# Fitting a minibinder to a Panacea domain protein

How does a small protein grip a surface where oily side chains sit right beside charged ones? Covering hydrocarbon releases water and usually pays, but covering a charge is costly unless the binder supplies a partner for it. Our target, an antitoxin SocA-like Panacea domain-containing protein from Actinoplanes, poses this problem with a helical patch bordered by loops rich in aspartate and arginine. Every structure and binding effect here, however plausible, is computed rather than measured.

The target, possibly one domain of the full protein: MTTNADSVLAAIDRERPGLRLGKKILLLFFVQGHHLADTGEPLFAEPMYATGSGVDVDDVTGEPAPLPADDLYLESIGYAVERYAALVPADLRALIQVSQPWQAATKPGTGSRIEWAHLRDWFRRPDETDDPDDERPNRAAGARAETLWADRRPE

The starting binder, 64 residues long: ELEAHRERNAGITESELKARVRARVEEIRERVRSGGDISEEEAADLALRAYVQIWIYRDIKRLE

This is the structural model for those sequences.
């Protein structure tokens, strides 16, 4: 079962008001990728395509839409908002364009379609590091990263 | 956007980037501690923007 992209945009707006449509469309890449990683299923069914501006998503209108009713969907959306919504669009586009799913979709013969299986696999990759400071922070962890930074400081 | 990040980070090591990011985060924390002009919420956003540069750098290196 899935929701639709406009409902995801509405939930993003509730979590973080005032974002431009173009940025919210970039956030859809991360919402979908993390949901696929966590559940194996897409959150929304609209195809995504690799573009020079990052991604485009079929049938997105930006019109008001009901919020997703499912708490799991709202949790996945909130997770992505916490990790990515504070980033500037240029950095969101860089994270998208460097990813294997985006790179694969730019190859000839793909129709620019970003494959769900590639997104799932990309977002399931562990972050391998020998440095404990290398954990990827999010906005909630930005508050907790302040705590983490304090825990690592000598008193 | 990818090419711009490559050019911006050309010739620096991951250790140099991490040091730059840590220094930036310390500057942000000092603005909050000194009663500066930003809230803790704003500081968390700024810190996240600094830390993501390490993620982008690593992902770019994986393409190479």
């Amino acid at each position: 079962m899935t929701t639709n992209a406009d409902s995801v945009l509405a939930a993003i707006d509730r979590e973080r008001p005032g974002l431009r449509l173009g940025k919210k469309i970039l956030l859809l890449f991360f919402v979908q990728g993390h949901h696929l990683a966590d559940t194996g299923e897409p959150l929304f069914a609209e195809p995504m395509y690799a573009t020079g501006s990052g991604v485009d998503v079929d049938d997105v209108t930006g019109e008001p839409a009901p919020l997703p009713a499912d708490d799991l969907y709202l949790e996945s959306i909130g997770y992505a908002v916490e990790r990515y919504a504070a980033l500037v669009p240029a950095d969101l586009r860089a994270l998208i364009q460097v990813s294997q799913p985006w790179q694969a979709a730019t190859k000839p013969g793909t129709g620019s379609r970003i494959e769900w299986a590639h997104l799932r696999d990309w977002f399931r990759r562990p972050d391998e590091t020998d440095d404990p400071d290398d954990e990827r922070p999010n906005r909630a962890a930005g508050a907790r990263a302040e705590t983490l930074w304090a825990d690592r400081r000598p008193e | 956007e990818l090419e711009a990040h490559r050019e911006r980070n050309a010739g620096i090591t991951e250790s140099e980037l991490k040091a730059r990011v840590r220094a930036r985060v310390e500057e942000i924390r000092e603005r909050v501690r000194s009663g500066g002009d930003i809230s803790e919420e704003e500081a968390a956003d700024l810190a996240l923007r600094a830390y993501v540069q390490i993620w982008i750098y690593r992902d770019i290196k994986r393409l190479e």

In the starting model, the binder's third helix lies across the target's L87, D91, A94 and L95, with its first two helices adding contacts nearby. Each mutant is made from the best design so far, the incumbent, and compared with it. Edits are always to the binder.

## 1. R49→Q, Y51→W and D59→G

Does the mutant with R49→Q, Y51→W and D59→G lose or gain affinity relative to the starting design? It is predicted to gain.

All three sit in the third helix. Q49 keeps arginine's hydrogen bond to the backbone of the target's A86 and its packing on L87, but leaves V88. The larger W51 still rests on the target's W149 and now reaches A145, plausibly burying more nonpolar surface. G59 only grazes the target's V98, giving up aspartate's packing there and on W122, along with salt bridges to R125 and R136. No edit can be credited alone, and all three carry forward in the new incumbent.

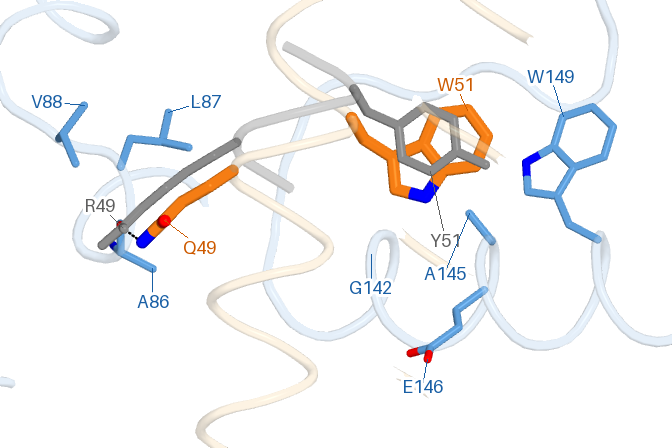
Y51→W and R49→Q near the target's A86, L87, A145 and W149, with old side chains gray, new ones orange and target residues blue. In every panel, a dashed line is a polar contact in that particular model; only those that persist from model to model count as bonds in the text.

## 2. L48→Q and W55→E

Is this a worse binder after L48→Q and W55→E? No, it is predicted to bind better.

In the third helix, W55 lies along the target's loop from D134 to P137, hydrogen-bonding to the E135 backbone. E55 instead forms salt bridges with the target's R83 and R136 and packs on L95 and E128, so matching those arginines may be what helps. L48 touches the target's L87, P137 and N138, whereas Q48 lies against R136 and P137.

The pose also shifts. The binder's W51 gains contact with the target's D131 and D134, and its R29 pairs with E135, while its K18 loses its salt bridges. Both edits join the incumbent.

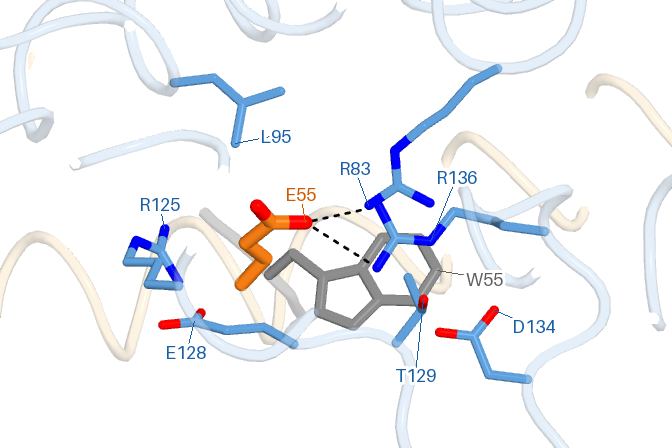
W55→E among the target's R83, L95, E128 and R136.

## 3. I56→T and I60→L

How do I56→T and I60→L affect the binder? The mutant probably falls far short of the incumbent, and the prediction finds no reliable pose.

I56, in the third helix, packs on the target's D91, A94 and L95. Threonine keeps the branched shape but is smaller and brings a hydroxyl to a largely nonpolar spot. Since I60 only brushes the target's V98, position 56 is the likelier culprit. Neither edit is kept.

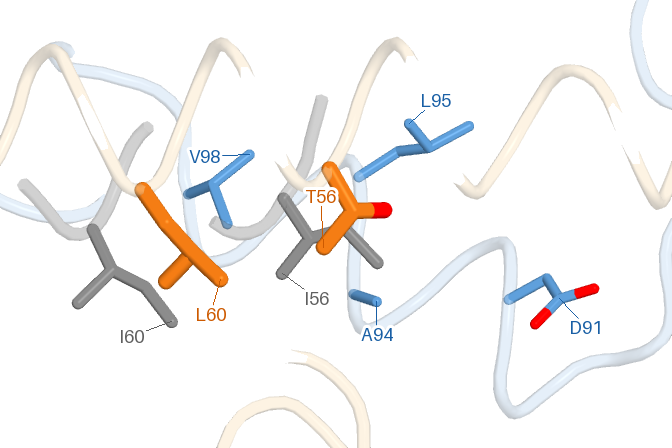
I56→T and I60→L beside the target's D91, A94, L95 and V98.

## 4. H5→L, W51→N and I56→F

Weaker or stronger: the binder with H5→L, W51→N and I56→F? Much weaker, by prediction, with no trustworthy placement.

In the first helix, H5 touches the target's A94 and hydrogen-bonds to D91, a bond leucine cannot make. Asparagine is too small to replace W51's broad contact with the target's D131, D133, D134 and R136. Phenylalanine may be too bulky for I56's place. Any of these could be responsible, and the incumbent stands.

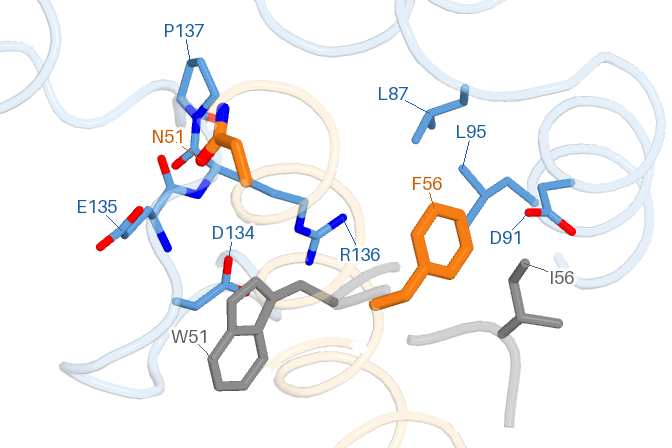
W51→N and I56→F, laid onto the incumbent's pose, near the target's D91, L95, D134 and R136.

## 5. D45→E and I56→A

Would we regret ordering D45→E with I56→A? Probably, as predicted binding gets far worse and the pose becomes uncertain.

D45, in the third helix, forms a salt bridge with the target's R16 and packs on A86. Glutamate preserves the charge but carries it farther out, while alanine removes most of the hydrocarbon that I56 sets against the target's A94 and L95. Either could loosen the fit, so both are dropped.

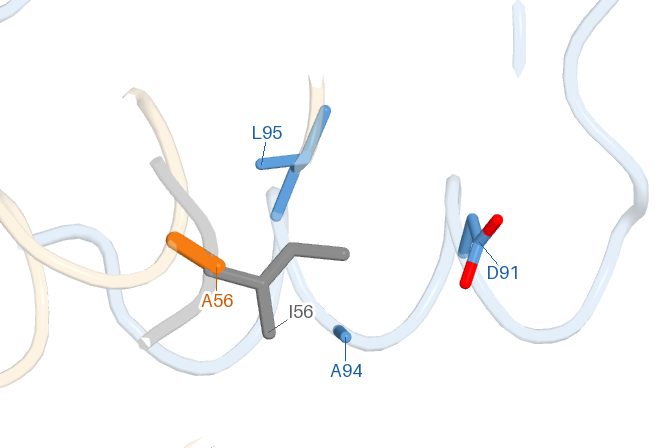
I56→A facing the target's D91, A94 and L95.

## 6. L2→A, R22→N and I56→N

Does the mutant with L2→A, R22→N and I56→N retain less affinity than the incumbent? Yes, far less is expected, and no dependable pose emerges.

Each helix gives something up. L2 packs on the target's A94, Q97 and V98, which alanine can hardly span. R22 pairs with the target's D131 and D133, and asparagine has no charge to offer them. N56 would put an amide against the nonpolar patch. We cannot apportion the loss, and the incumbent stays.

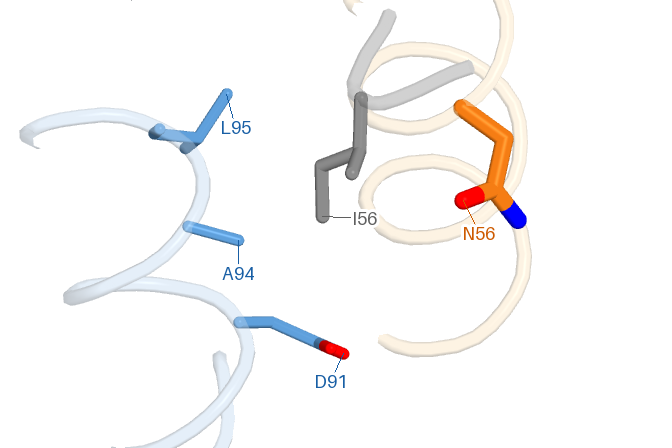
I56→N, laid onto the incumbent's pose, by the target's D91, A94 and L95.

## 7. D45→E and Q49→M

Do D45→E and Q49→M raise or lower affinity? They are predicted to lower it sharply, leaving the binder's position unresolved.

Q49 hydrogen-bonds to the backbone of the target's A86 and packs on L87. Methionine could pack, but lacks the donor that both arginine and glutamine provide. The longer E45 may also meet the target's R16 poorly, though it has only appeared alongside other edits. Neither is retained.

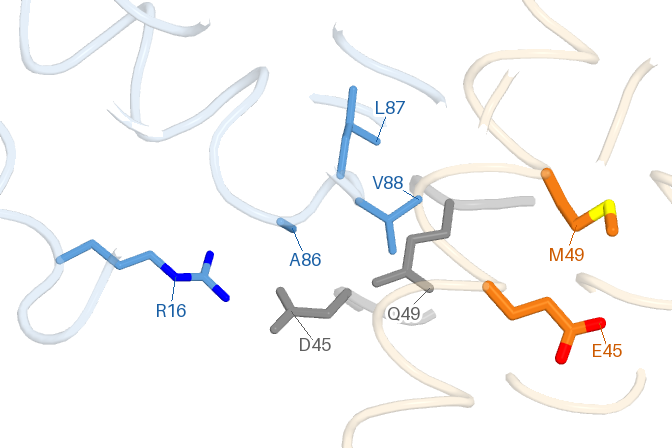
Q49→M and D45→E, laid onto the incumbent's pose, near the target's R16, A86 and L87.

## 8. W51→Y and Q53→A

Does the binder do worse after W51→Y and Q53→A? Yes, far worse in the prediction, which cannot settle on a pose.

Alanine removes the hydrogen bond from Q53, in the third helix, to the target's D91, perhaps leaving that carboxylate short of partners. Tyrosine offers the target's acidic loop a smaller ring than W51 does. The starting design docks with tyrosine here, which casts suspicion on Q53→A, but its pose differs. We keep the incumbent.

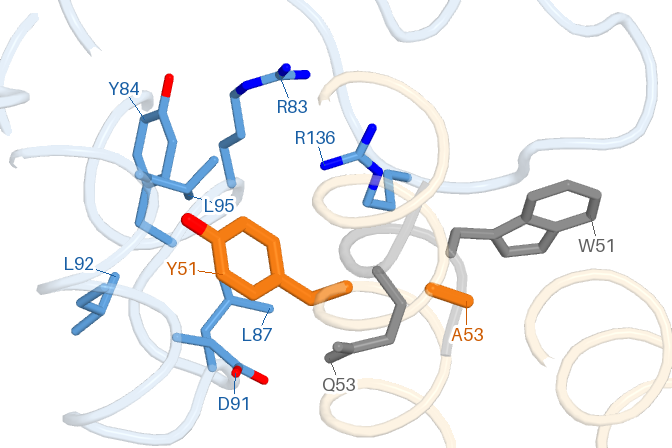
W51→Y and Q53→A, laid onto the incumbent's pose, near the target's L87, D91, L95 and R136.

## 9. R29→L and I56→L

How does the mutant with R29→L and I56→L compare? It is predicted to underperform the incumbent by a wide margin.

The binder adopts a different pose, in which neither leucine holds a steady contact with the target. The second helix loses R29's salt bridge to the target's E135, and position 56 leaves D91, A94 and L95. Leucine matches isoleucine in size but branches differently, so shape may matter, unless the lost charge is to blame. Both edits are discarded.

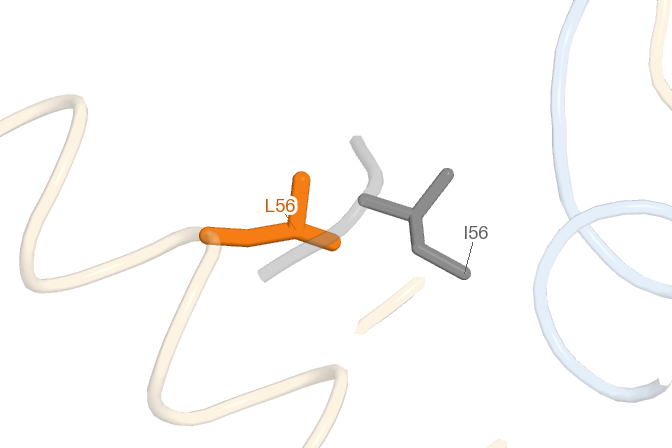
I56→L, with the incumbent laid onto the mutant's pose and no target residue near enough to draw.

## 10. H5→L, Q48→D and V52→N

Stronger or weaker with H5→L, Q48→D and V52→N? Far weaker, as modelled, and without a credible pose.

V52, in the third helix, packs on the target's L87, D91, L95 and R136, where asparagine would probably bury an unsatisfied amide. Aspartate shortens Q48, which lies against the target's R136 and P137, and adds a negative charge near an acidic loop. H5→L again removes a hydrogen bond to the target's D91. The incumbent remains.

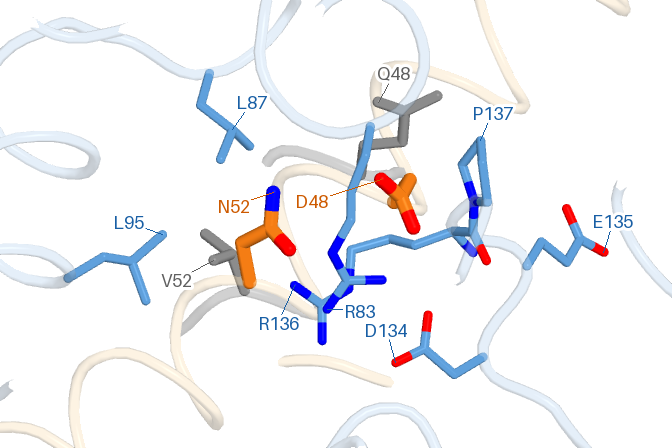
Q48→D and V52→N, laid onto the incumbent's pose, near the target's L87, L95, R136 and P137.

## 11. R8→Q and L63→A

Are R8→Q and L63→A edits we would regret? Very likely, since computed binding drops steeply.

Position 8, in the first helix, makes no lasting contact with either side chain. L63, at the end of the third helix, packs on the target's V98 and Q103, and A63 loses both. The pose shifts, parting the binder's H5 from the target's A94, and its E55 and R62 from E128. L63 may anchor this end, though an indirect effect of R8→Q remains possible. Neither edit is adopted.

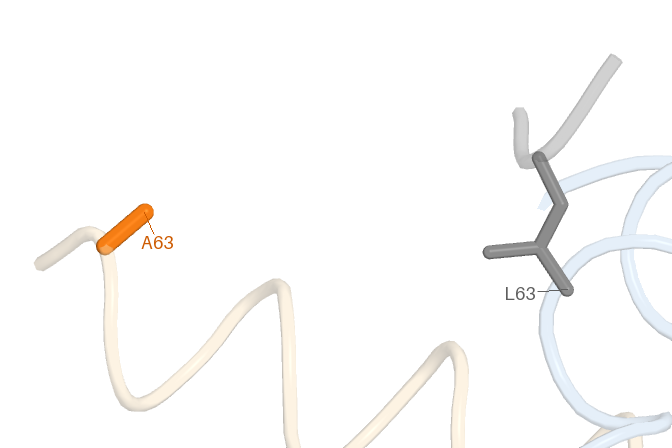
L63→A, with the incumbent laid onto the mutant's pose and no target residue within drawing range.

## 12. V52→A and I56→M

Does less affinity remain after V52→A and I56→M? Yes, the predicted loss is large.

M56 still packs on the target's D91, A94 and L95, but A52 keeps only L87, losing D91, L95 and R136. The binder's Q48 and Q49 also lose packing, and its R22 releases the target's D131. New salt bridges, from the binder's K18 to D131 and its E55 to R125, apparently cannot compensate. A gap at position 52 is a reasonable explanation, although methionine's flexibility may cost something too. The incumbent holds.

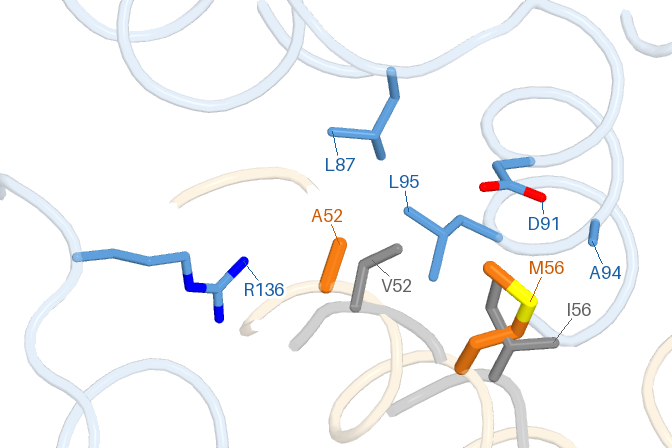
I56→M and V52→A against the target's L87, D91, A94, L95 and R136.

## 13. D45→H and I56→H

Is affinity gained or lost with D45→H and I56→H? A great deal is predicted to be lost, along with any well-defined pose.

Histidine lacks the negative charge with which D45 pairs with the target's R16. At position 56, it replaces branched hydrocarbon with a flat, polar ring that probably suits the target's A94 and L95 poorly. Both edits are set aside.

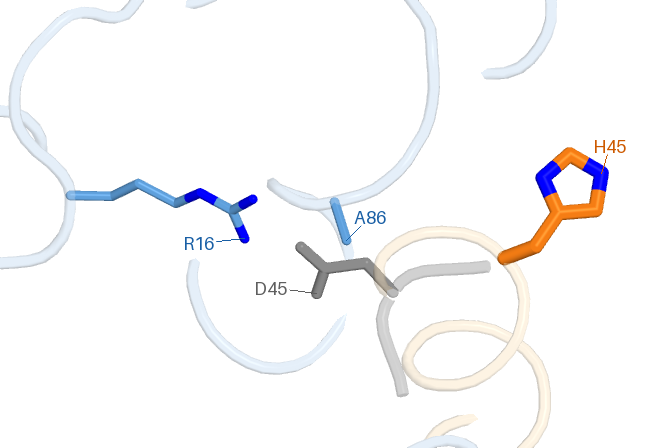
D45→H, laid onto the incumbent's pose, next to the target's R16 and A86.

## 14. E1→D and S15→E

Is the binder worse for E1→D and S15→E? No, its predicted binding improves.

At the binder's N-terminus, E1 packs on the target's R93 and Q97 and forms a salt bridge with R93. D1 exchanges these contacts for a backbone hydrogen bond with Q97. Position 15, in the second helix, has no steady contact before or after. The contacts do not clearly explain the gain. Both edits carry forward, and this mutant becomes the incumbent.

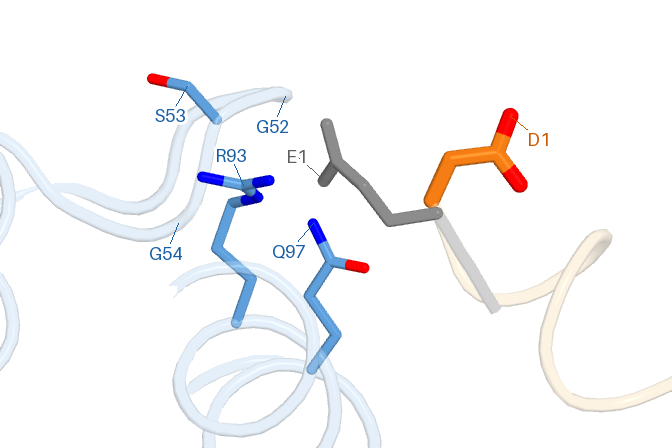
E1→D near the target's R93 and Q97.

## 15. R22→Q, Q49→N and I56→A

What effect do R22→Q, Q49→N and I56→A have? The mutant is expected to trail the incumbent badly, and cannot be placed with confidence.

Neutral glutamine cannot reproduce R22's salt bridges to the target's D131 and D133. Asparagine keeps Q49's amide but may be too short to reach the backbone of the target's A86. Alanine again strips away the packing at position 56. The causes are entangled, and no edit is kept.

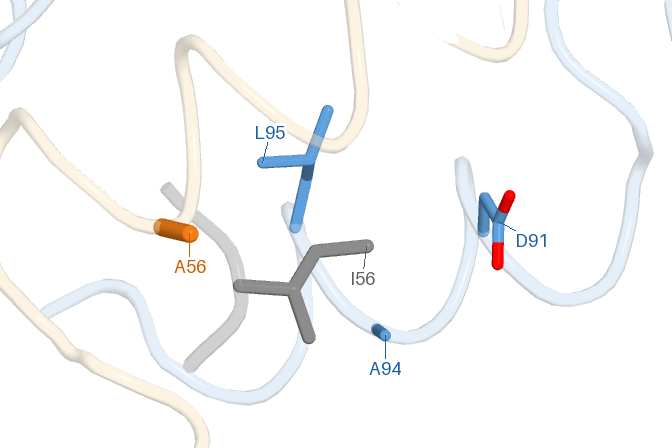
I56→A, laid onto the incumbent's pose, opposite the target's D91, A94 and L95.

## 16. L2→E and R62→K

Weaker or stronger with L2→E and R62→K? The prediction is much weaker, with no convincing pose.

Glutamate would put a charge where L2 packs on the target's A94, Q97 and V98. R62, late in the third helix, pairs with the target's E128 while lying near the like-charged R125. Lysine preserves that charge, so L2→E seems the more disruptive edit, though it is not isolated. The incumbent is unchanged.

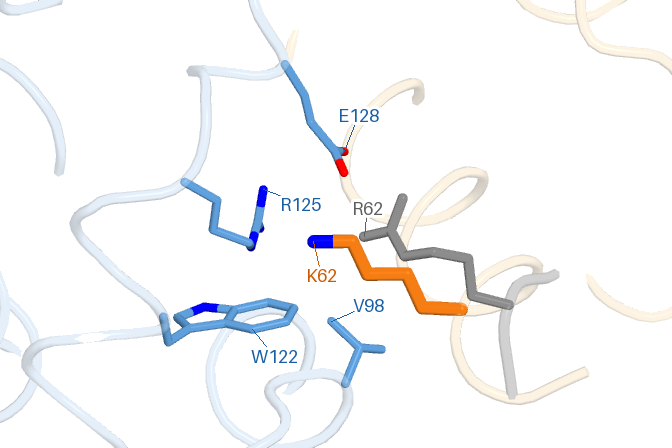
R62→K, laid onto the incumbent's pose, near the target's W122, R125 and E128.

## 17. E55→A and G59→D

Would ordering E55→A with G59→D be cause for regret? Probably, because predicted binding gets worse.

A55 barely reaches the target's R136, losing glutamate's salt bridges to R83 and R136 and its packing on L95, though also its repulsion from E128. D59 regains packing on the target's V98 and W122 and a salt bridge to R125. Elsewhere, the binder's R62 loses its pairing with the target's E128. An acid seems more useful at 55 than at 59, although these edits are tested only together. Both are dropped.

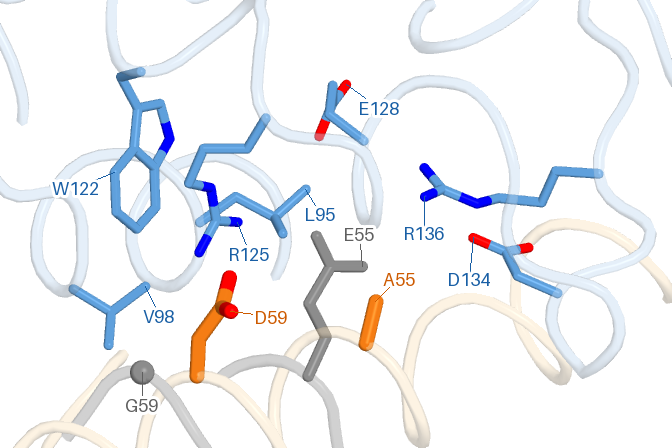
E55→A and G59→D among the target's L95, V98, W122, R125 and R136.

## What this target wants

The best design overall is mutant 14, carrying E1→D, S15→E, L48→Q, R49→Q, Y51→W, W55→E and D59→G. It is predicted to bind far better than the start, with a confidently modelled interface.

Its sequence: DLEAHRERNAGITEEELKARVRARVEEIRERVRSGGDISEEEAADLAQQAWVQIEIYRGIKRLE

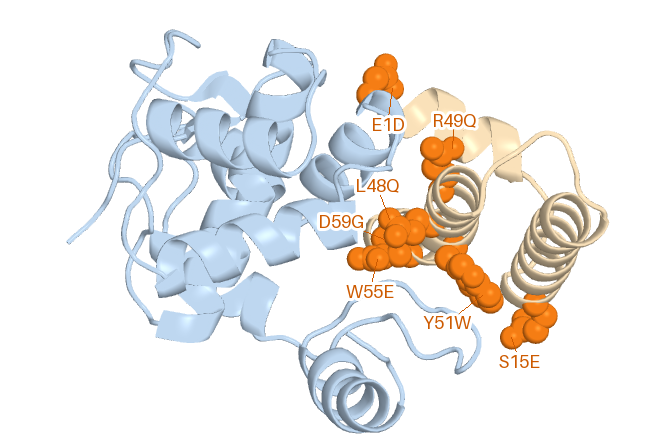
The final complex, with the target pale blue, the binder pale orange and side chains that differ from the start as orange spheres.

The predictions favor a nonpolar center, with the binder's branched V52 and I56 covering the target's L87, A94 and L95, flanked by leucines at 2 and 63 on the target's V98. Every mutant that replaces I56 is predicted to be far worse, although each carries other edits too.

Around that center, they favor polar groups with matching partners. The binder's H5 and Q53 hydrogen-bond to the target's D91, and its Q49 to the A86 backbone. Acids at binder positions 45 and 55 meet the target's R16 and its R83 and R136, respectively, while arginines at 22 and 62 meet its acidic loop. The binder's W51 lays a broad ring along that same loop.

The models argue against shrinking the nonpolar contacts, making them polar, or removing the partners of the target's D91. They also discourage assuming that a similar side chain is a safe substitute, or that every salt bridge is worth keeping, since those at binder positions 1 and 59 disappear in mutants with better predicted binding.